Target, a PqqD family protein from a Clostridiaceae bacterium, possibly one domain of a longer chain: MRVNQNFVLRKIRDAYIIVPLGEAIKKANGIMVLNETGAYIFEVLQEEKGFEELVSCIMREYEVPLEIAKSDASDFLEELKTFGILMEEE
Starting nanobody, 116 residues: EVQLQASGGGLVQAGGSLRLSCAASRSLTGYKINGWYRQAPGKQRELVASISKRDIEYYPDSVKGRFAISRDNAENTVYLQMNSLKPEDTAVYYCNTKDYRGNDFWGQGTQVTVSS

Both chains were numbered sequentially from the first residue shown, so the nanobody positions do not follow an antibody numbering scheme. Every structure and every outcome described here was computed by structure prediction; nothing was measured, and whether any of these designs binds is unknown. PqqD proteins are best known as carriers of the precursor peptide of the cofactor pyrroloquinoline quinone.

The modelled site on the target combined two surfaces. One was a strand, Gly30 to Leu34, with exposed backbone and the apolar side chains of Ile31, Val33 and Leu34. The other was helical and mixed acidic residues (Asp72, Asp75, Glu78, Glu79) with the aromatic rings of Phe76 and Phe83. In the starting nanobody, CDR2 ran along the strand: Glu57 and Tyr59 paired backbone to backbone with target Val33 and Ile31, and framework Asp61 did the same with Asn29. Ile56 and Tyr58 covered apolar surface, while Arg54 and CDR1 residue Lys32 faced the acids. The starting nanobody was the first reference, and each variant was compared with the reference current at that point.

Variant R54Y

The mutation R54Y, in CDR2, was predicted to destabilize the complex strongly. In the reference, the Arg54 side chain formed salt bridges with target Asp72 and Asp75 and lay against Phe76, while its backbone hydrogen-bonded to Asn35. Tyr54 could not be placed with confidence, so its contacts cannot be read. The likely reason is charge: tyrosine is neutral and cannot replace arginine's salt bridges to the two aspartates. The reference was unchanged.

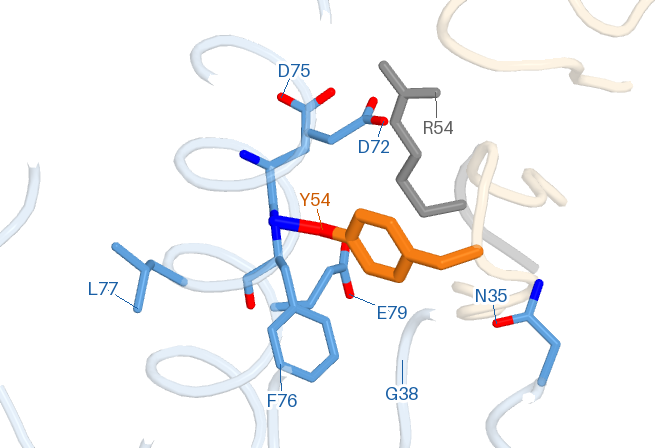
Close-up of R54Y, with the old side chain in gray, the new one in orange and target residues, including Asp72, Asp75 and Phe76, in blue. Here and below, any dashes link polar atoms that lie close in one sampled model; the text counts only contacts that most of the models share.

Variant R54N/Y100I

Mutations R54N in CDR2 and Y100I in CDR3 were tested together, and their predicted effect was neutral. Asn54 kept the backbone hydrogen bond to target Asn35 and formed another to Asp75, but the arginine salt bridges were gone. Tyr100 had made only marginal contact with Asp75, and Ile100 made no steady contact. Nearby, binder Lys53 formed a new salt bridge with Asp75, which may have offset part of the lost charge pairing. The two mutations cannot be separated, and the reference was retained.

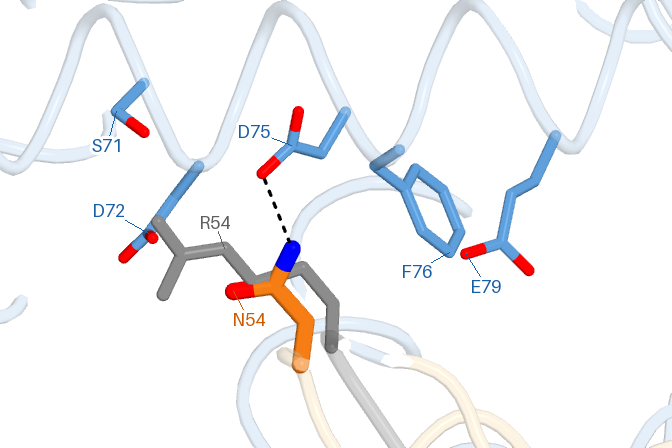
Close-up of R54N, with target residues Ser71, Asp72, Asp75, Phe76 and Glu79.

Variant K32Y

For the single mutation K32Y, in CDR1, the predicted effect was strongly negative. Lys32 had formed a salt bridge with target Glu78, at the acidic helical edge of the site. Tyr32 had no confidently modelled position, so no replacement contact can be described. The outcome is consistent with the loss of a positive charge facing an acid, which a neutral tyrosine cannot restore. Lys32 stayed in the reference.

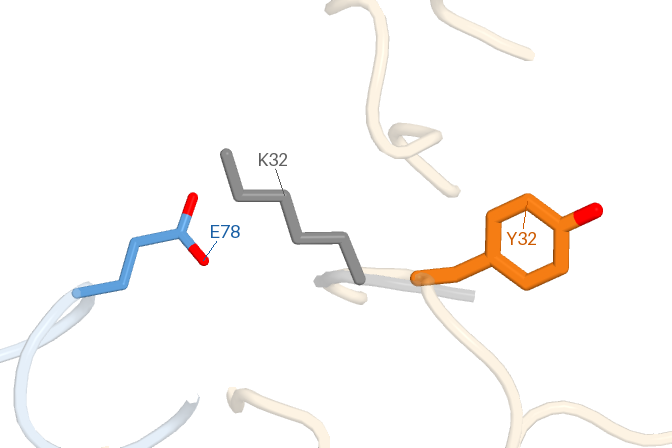
Close-up of K32Y, laid onto the pose of the earlier design, with target residue Glu78.

Variant E57T

The mutation E57T, in the strand-pairing part of CDR2, was computed to be strongly unfavorable. Glu57 had paired with target Val33 through backbone hydrogen bonds, and its side chain rested against the same valine. With Thr57 the interface was not modelled confidently. Backbone pairing is in principle open to either residue, so the contacts do not explain why threonine fared so badly. Glu57 was kept in the reference.

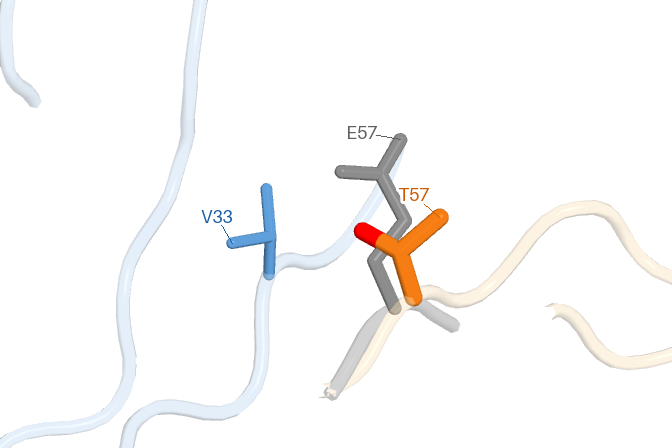
Close-up of E57T, with target residue Val33.

Variant E57K/Y58W

Mutations E57K and Y58W, adjacent in CDR2, were together predicted to stabilize the complex. Lys57 preserved the backbone pairing with target Val33, although its side chain no longer lay against that residue. Tyr58 had covered Gly30, Ile31 and Phe83; Trp58 covered these and also reached Asn29 and Met32. Binder Ile56 gained contact with Met32 as well. The larger aromatic surface of tryptophan plausibly suits this apolar patch, but the pair was never split, so neither mutation can be credited alone. Both were carried forward, and this variant became the reference.

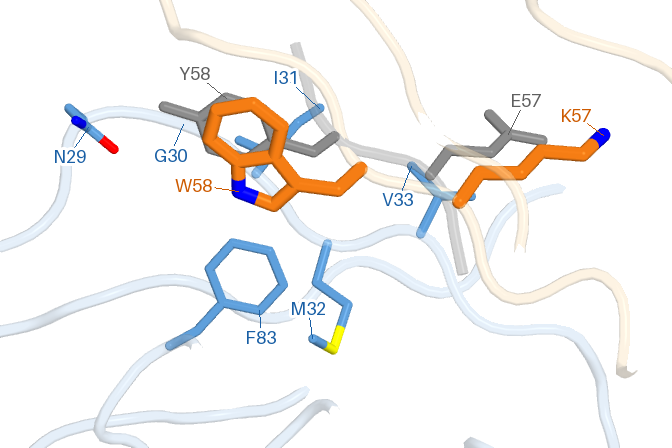
Close-up of Y58W and E57K, with target residues Asn29, Gly30, Ile31, Met32, Val33 and Phe83.

Variant I56N/Y59R

Mutations I56N and Y59R, both in CDR2, were computed to be strongly unfavorable in combination. Ile56 had sat among target Met32, Leu34, Phe76 and Glu79, a largely apolar setting. Tyr59 had covered Ile31 and Val33 while pairing with the Ile31 backbone. Neither Asn56 nor Arg59 was confidently placed. Putting a polar and a charged side chain where two apolar contacts had been is a probable cause, though the share of each mutation is unknown. The reference did not change.

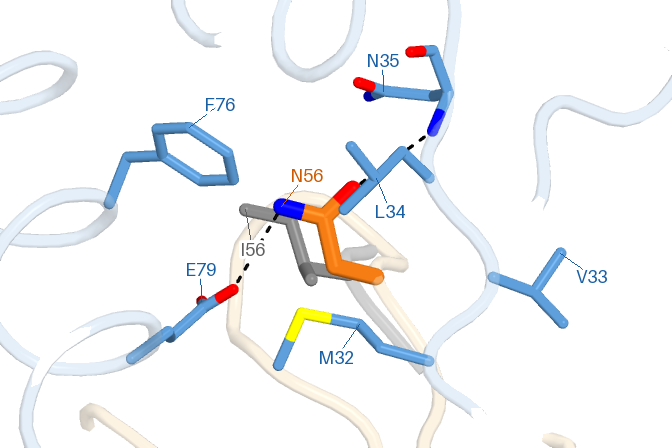
Close-up of I56N, with target residues Met32, Val33, Leu34, Asn35, Phe76 and Glu79.

Variant S52Y/Y59A

Mutations S52Y and Y59A, again both in CDR2, were predicted to destabilize the complex strongly as a pair. Ser52 had made only slight contact with target Glu79, whereas Tyr59 had covered Ile31 and Val33 beside its backbone pairing. The new residues had no reliable modelled position. Alanine is too small to replace the tyrosine ring over the strand, which may account for some of the loss; a bulky residue at position 52 may also have contributed. The reference stayed as it was.

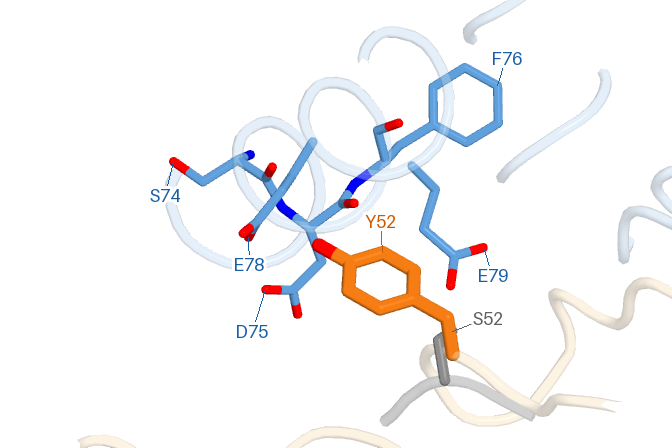
Close-up of S52Y, laid onto the pose of the earlier design, with target residues Ser74, Asp75, Phe76, Glu78 and Glu79.

Variant S52T

With the mutation S52T, in CDR2, the predicted effect was strongly positive. Where Ser52 had only grazed target Glu79, Thr52 hydrogen-bonded to it and also lay against Glu79 and Phe83. Binder Lys53 gained a salt bridge with Asp75, while Ile56 lost its contact with Glu79. Threonine keeps serine's hydroxyl and adds a methyl group, a modest change that fits a spot between an acid and an aromatic ring. Thr52 was carried forward in a new reference.

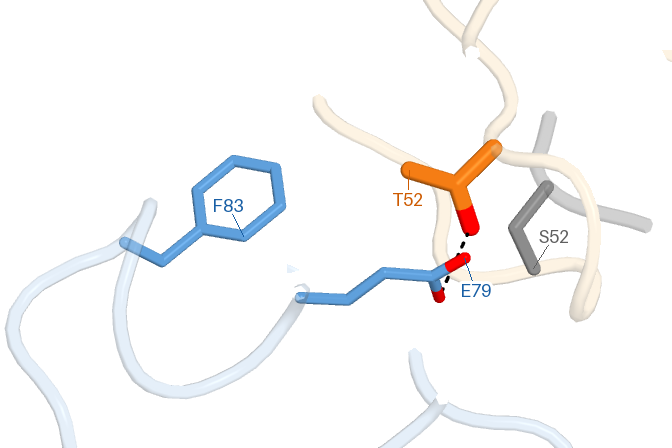
Close-up of S52T, with target residues Glu79 and Phe83.

Variant I56W

The mutation I56W, in CDR2, was computed to be strongly favorable. Ile56 had touched target Met32, Leu34, Phe76 and Phe83. Trp56 kept Leu34 and Phe76, extended to Gly38, Ile41, Asp72 and Asp75, and hydrogen-bonded to Asn35. Elsewhere, binder Lys32 paired with Glu78 and framework Leu47 reached Phe83, but Thr52 lost its hydrogen bond to Glu79 and Lys53 its salt bridge with Asp75. The broad aromatic side chain probably gained more than these losses cost. Trp56 was carried forward, and this variant became the reference.

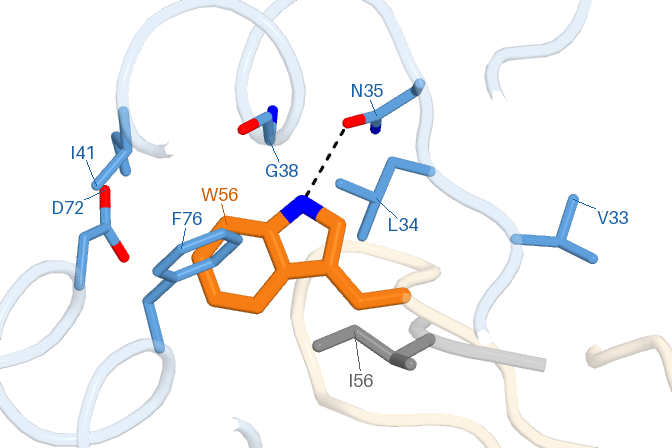
Close-up of I56W, with target residues Val33, Leu34, Asn35, Gly38, Ile41, Asp72 and Phe76.

Variant K32Y/R54H

Mutations K32Y in CDR1 and R54H in CDR2 were together predicted to destabilize the complex. Tyr32 exchanged the salt bridge with target Glu78 for hydrogen bonds to Glu79 and to the backbone of Asp75. His54 retained the backbone hydrogen bond to Asn35 and gained one to Asp75, but lost arginine's salt bridge with Asp72. Trp56 also gave up its contacts with Ile41 and Asp72. New hydrogen bonds apparently did not make up for two lost salt bridges. The reference was retained.

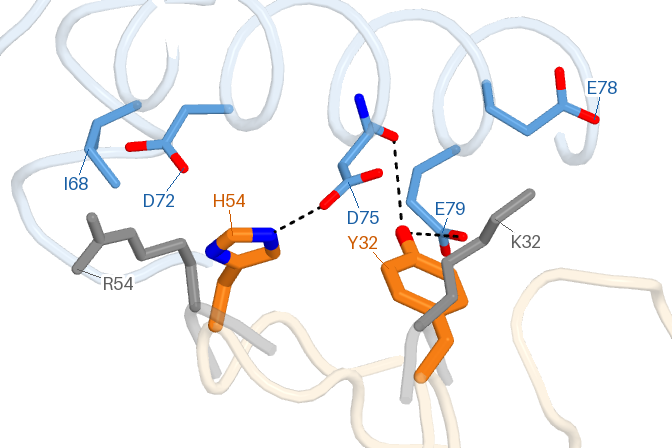
Close-up of R54H and K32Y, with target residues Ile68, Asp72, Asp75, Glu78 and Glu79.

Variant K32R/Y59F

Mutations K32R in CDR1 and Y59F in CDR2 gave a neutral predicted effect as a pair. Arg32 formed a salt bridge with target Glu79 instead of Glu78. Phe59 kept the backbone pairing with Ile31 and the contact with Val33, losing only its side-chain contact with Ile31. Both substitutions were conservative, one preserving positive charge and the other an aromatic ring, which probably explains the small net change. Neither was carried forward.

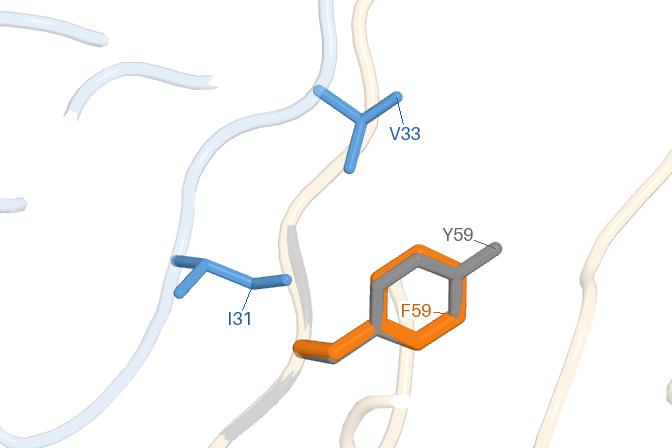
Close-up of Y59F, with target residues Ile31 and Val33.

Variant S50E

The mutation S50E, at the start of CDR2, was predicted to be neutral. Ser50 had only slight contact with target Glu79 and Phe83. Glu50 lay against Phe83 but brought a second negative charge close to Glu79, and Trp56 lost its contact with Asp72. The added contact with the ring may have balanced the repulsion between like charges. Ser50 remained in the reference.

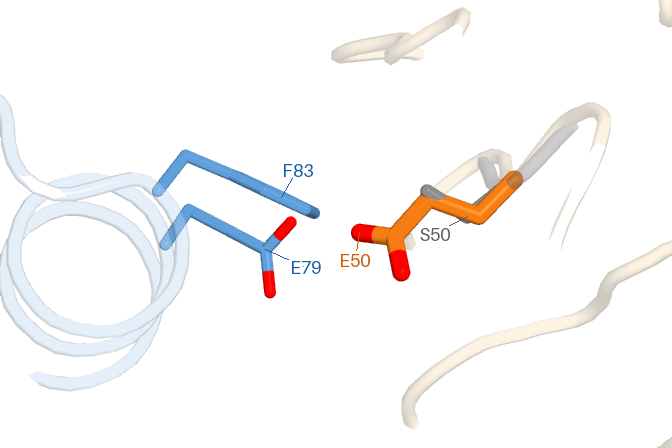
Close-up of S50E, with target residues Glu79 and Phe83.

Variant D55A

The predicted effect of the mutation D55A, in CDR2, was also neutral. Asp55 had made only marginal contact with target Val33 and Asn35, and Ala55 did the same. The one listed loss was the contact between framework Leu47 and Phe83. The aspartate side chain seems to have contributed little at the interface, so its removal cost little. The reference kept Asp55.

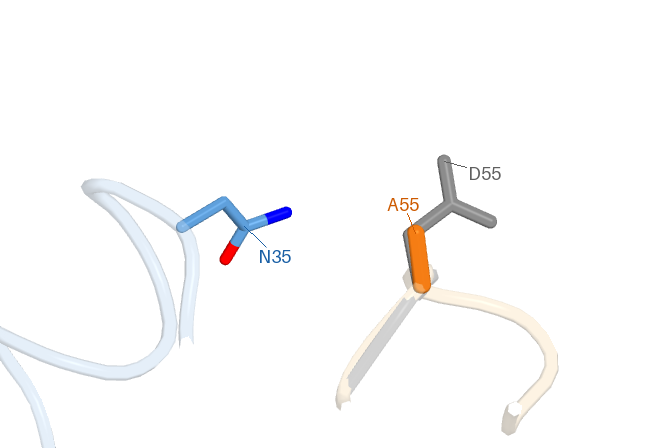
Close-up of D55A, with target residue Asn35.

Variant K57T/W58D

Mutations K57T and W58D, in CDR2, were computed to be strongly unfavorable together. Lys57 had paired with the backbone of target Val33, and Trp58 had covered Asn29, Gly30, Ile31, Met32 and Phe83. Neither new residue was modelled with confidence. Replacing a large aromatic side chain with a small charged one over this mostly apolar patch is a likely contributor, but the pair does not isolate it from K57T. The reference was unchanged.

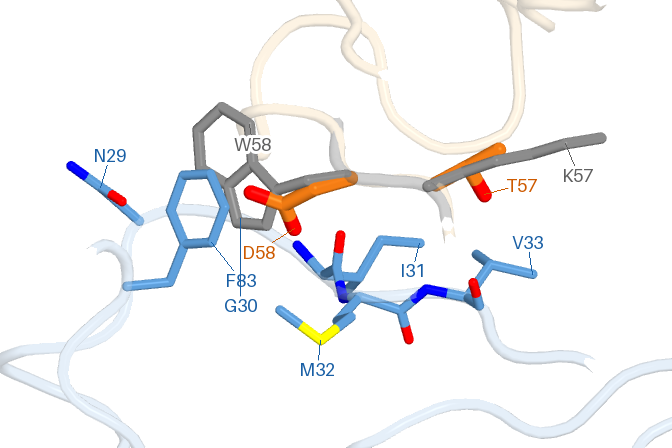
Close-up of W58D and K57T, laid onto the pose of the earlier design, with target residues Asn29, Gly30, Ile31, Met32, Val33 and Phe83.

Variant S50V

The mutation S50V, in CDR2, was predicted to destabilize the complex strongly. Ser50 had touched target Glu79 and Phe83 only lightly; Val50 made no steady contact, and framework Leu47 lost Phe83. Valine cannot offer the polar group that serine presents near Glu79, but these small changes do not explain so large an effect. Ser50 stayed in the reference.

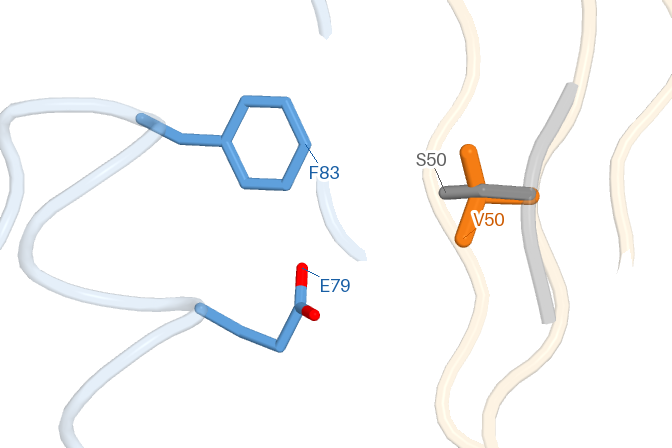
Close-up of S50V, with target residues Glu79 and Phe83.

Variant K32Q/R54L

Mutations K32Q in CDR1 and R54L in CDR2 had a strongly negative predicted effect in combination. Gln32 hydrogen-bonded to target Asp75 but lost the salt bridge with Glu78. Leu54 kept the backbone hydrogen bond to Asn35 and still lay against Asp72, without a charge to pair with it. Trp56 lost its contacts with Asp72 and Asp75. The removal of two positive charges from an acidic surface is the probable cause, though their shares cannot be separated. The reference was retained.

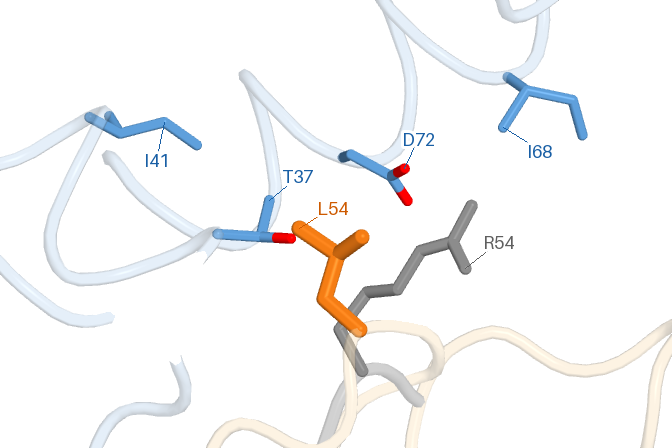
Close-up of R54L, with target residues Thr37, Ile41, Ile68 and Asp72.

Variant W56M

The mutation W56M, in CDR2, was computed to be strongly unfavorable. Trp56 had spanned target Leu34, Gly38, Ile41, Asp72, Asp75 and Phe76 and hydrogen-bonded to Asn35. Met56 held Leu34 and Phe76 and shifted toward Glu79, Leu80 and Phe83. Several polar contacts appeared, including a salt bridge from Lys53 to Asp75, but Trp58 lost Ile31 and Tyr100 lost its hydrogen bond to Asp75. Methionine is apolar but lacks the aromatic surface and hydrogen-bonding group of tryptophan, which may be why it fell short. Trp56 was kept.

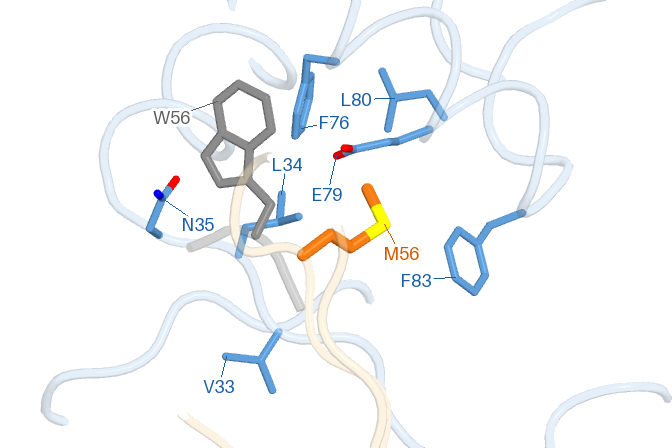
Close-up of W56M, with target residues Val33, Leu34, Asn35, Phe76, Glu79, Leu80 and Phe83.

Overall best design

The best design was the I56W variant, which carried S52T, I56W, E57K and Y58W relative to the start. It was predicted to be far more favorable than the starting nanobody, with a confidently modelled interface.

Best nanobody: EVQLQASGGGLVQAGGSLRLSCAASRSLTGYKINGWYRQAPGKQRELVASITKRDWKWYPDSVKGRFAISRDNAENTVYLQMNSLKPEDTAVYYCNTKDYRGNDFWGQGTQVTVSS

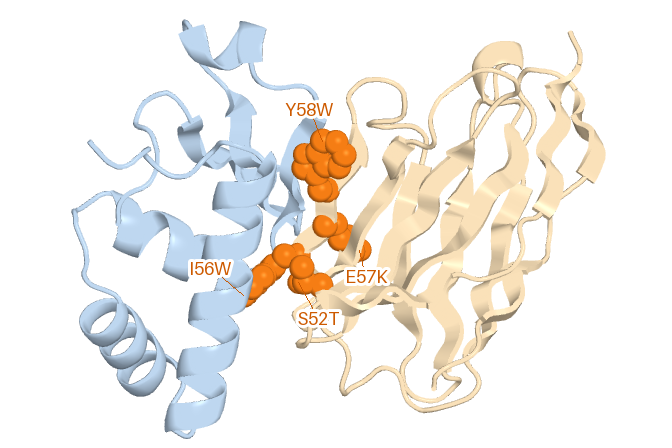
The whole final complex, with the target in pale blue, the binder in pale orange and the side chains that differ from the start as orange spheres.

What this target wants from a binder

The predictions favor a CDR2 that pairs with the target strand and places broad aromatic side chains on either side of that pairing. Position 56 had the clearest preference: tryptophan was computed to be far better than isoleucine or methionine, and asparagine failed alongside Y59R. At position 58, tryptophan was favored together with Lys57, while aspartate failed together with Thr57. Position 59 appears to need an aromatic ring, since phenylalanine was tolerated alongside K32R, whereas arginine and alanine each appeared in failed pairs.

The acidic helical surface favors positive charge. Lysine suits position 32, and arginine was tolerated there with Y59F; tyrosine alone was strongly unfavorable, and glutamine failed alongside R54L. Arginine is the best-supported choice at position 54, where tyrosine alone was strongly unfavorable and histidine and leucine did poorly in pairs. Asparagine with Y100I was neutral, so arginine is not strictly required.

Small differences also mattered. Threonine was favored over serine at position 52. Position 50 accepted serine or glutamate but not valine, and position 55 tolerated alanine. Threonine at position 57 is best avoided: it was strongly unfavorable alone and again alongside W58D, for reasons the contacts do not show.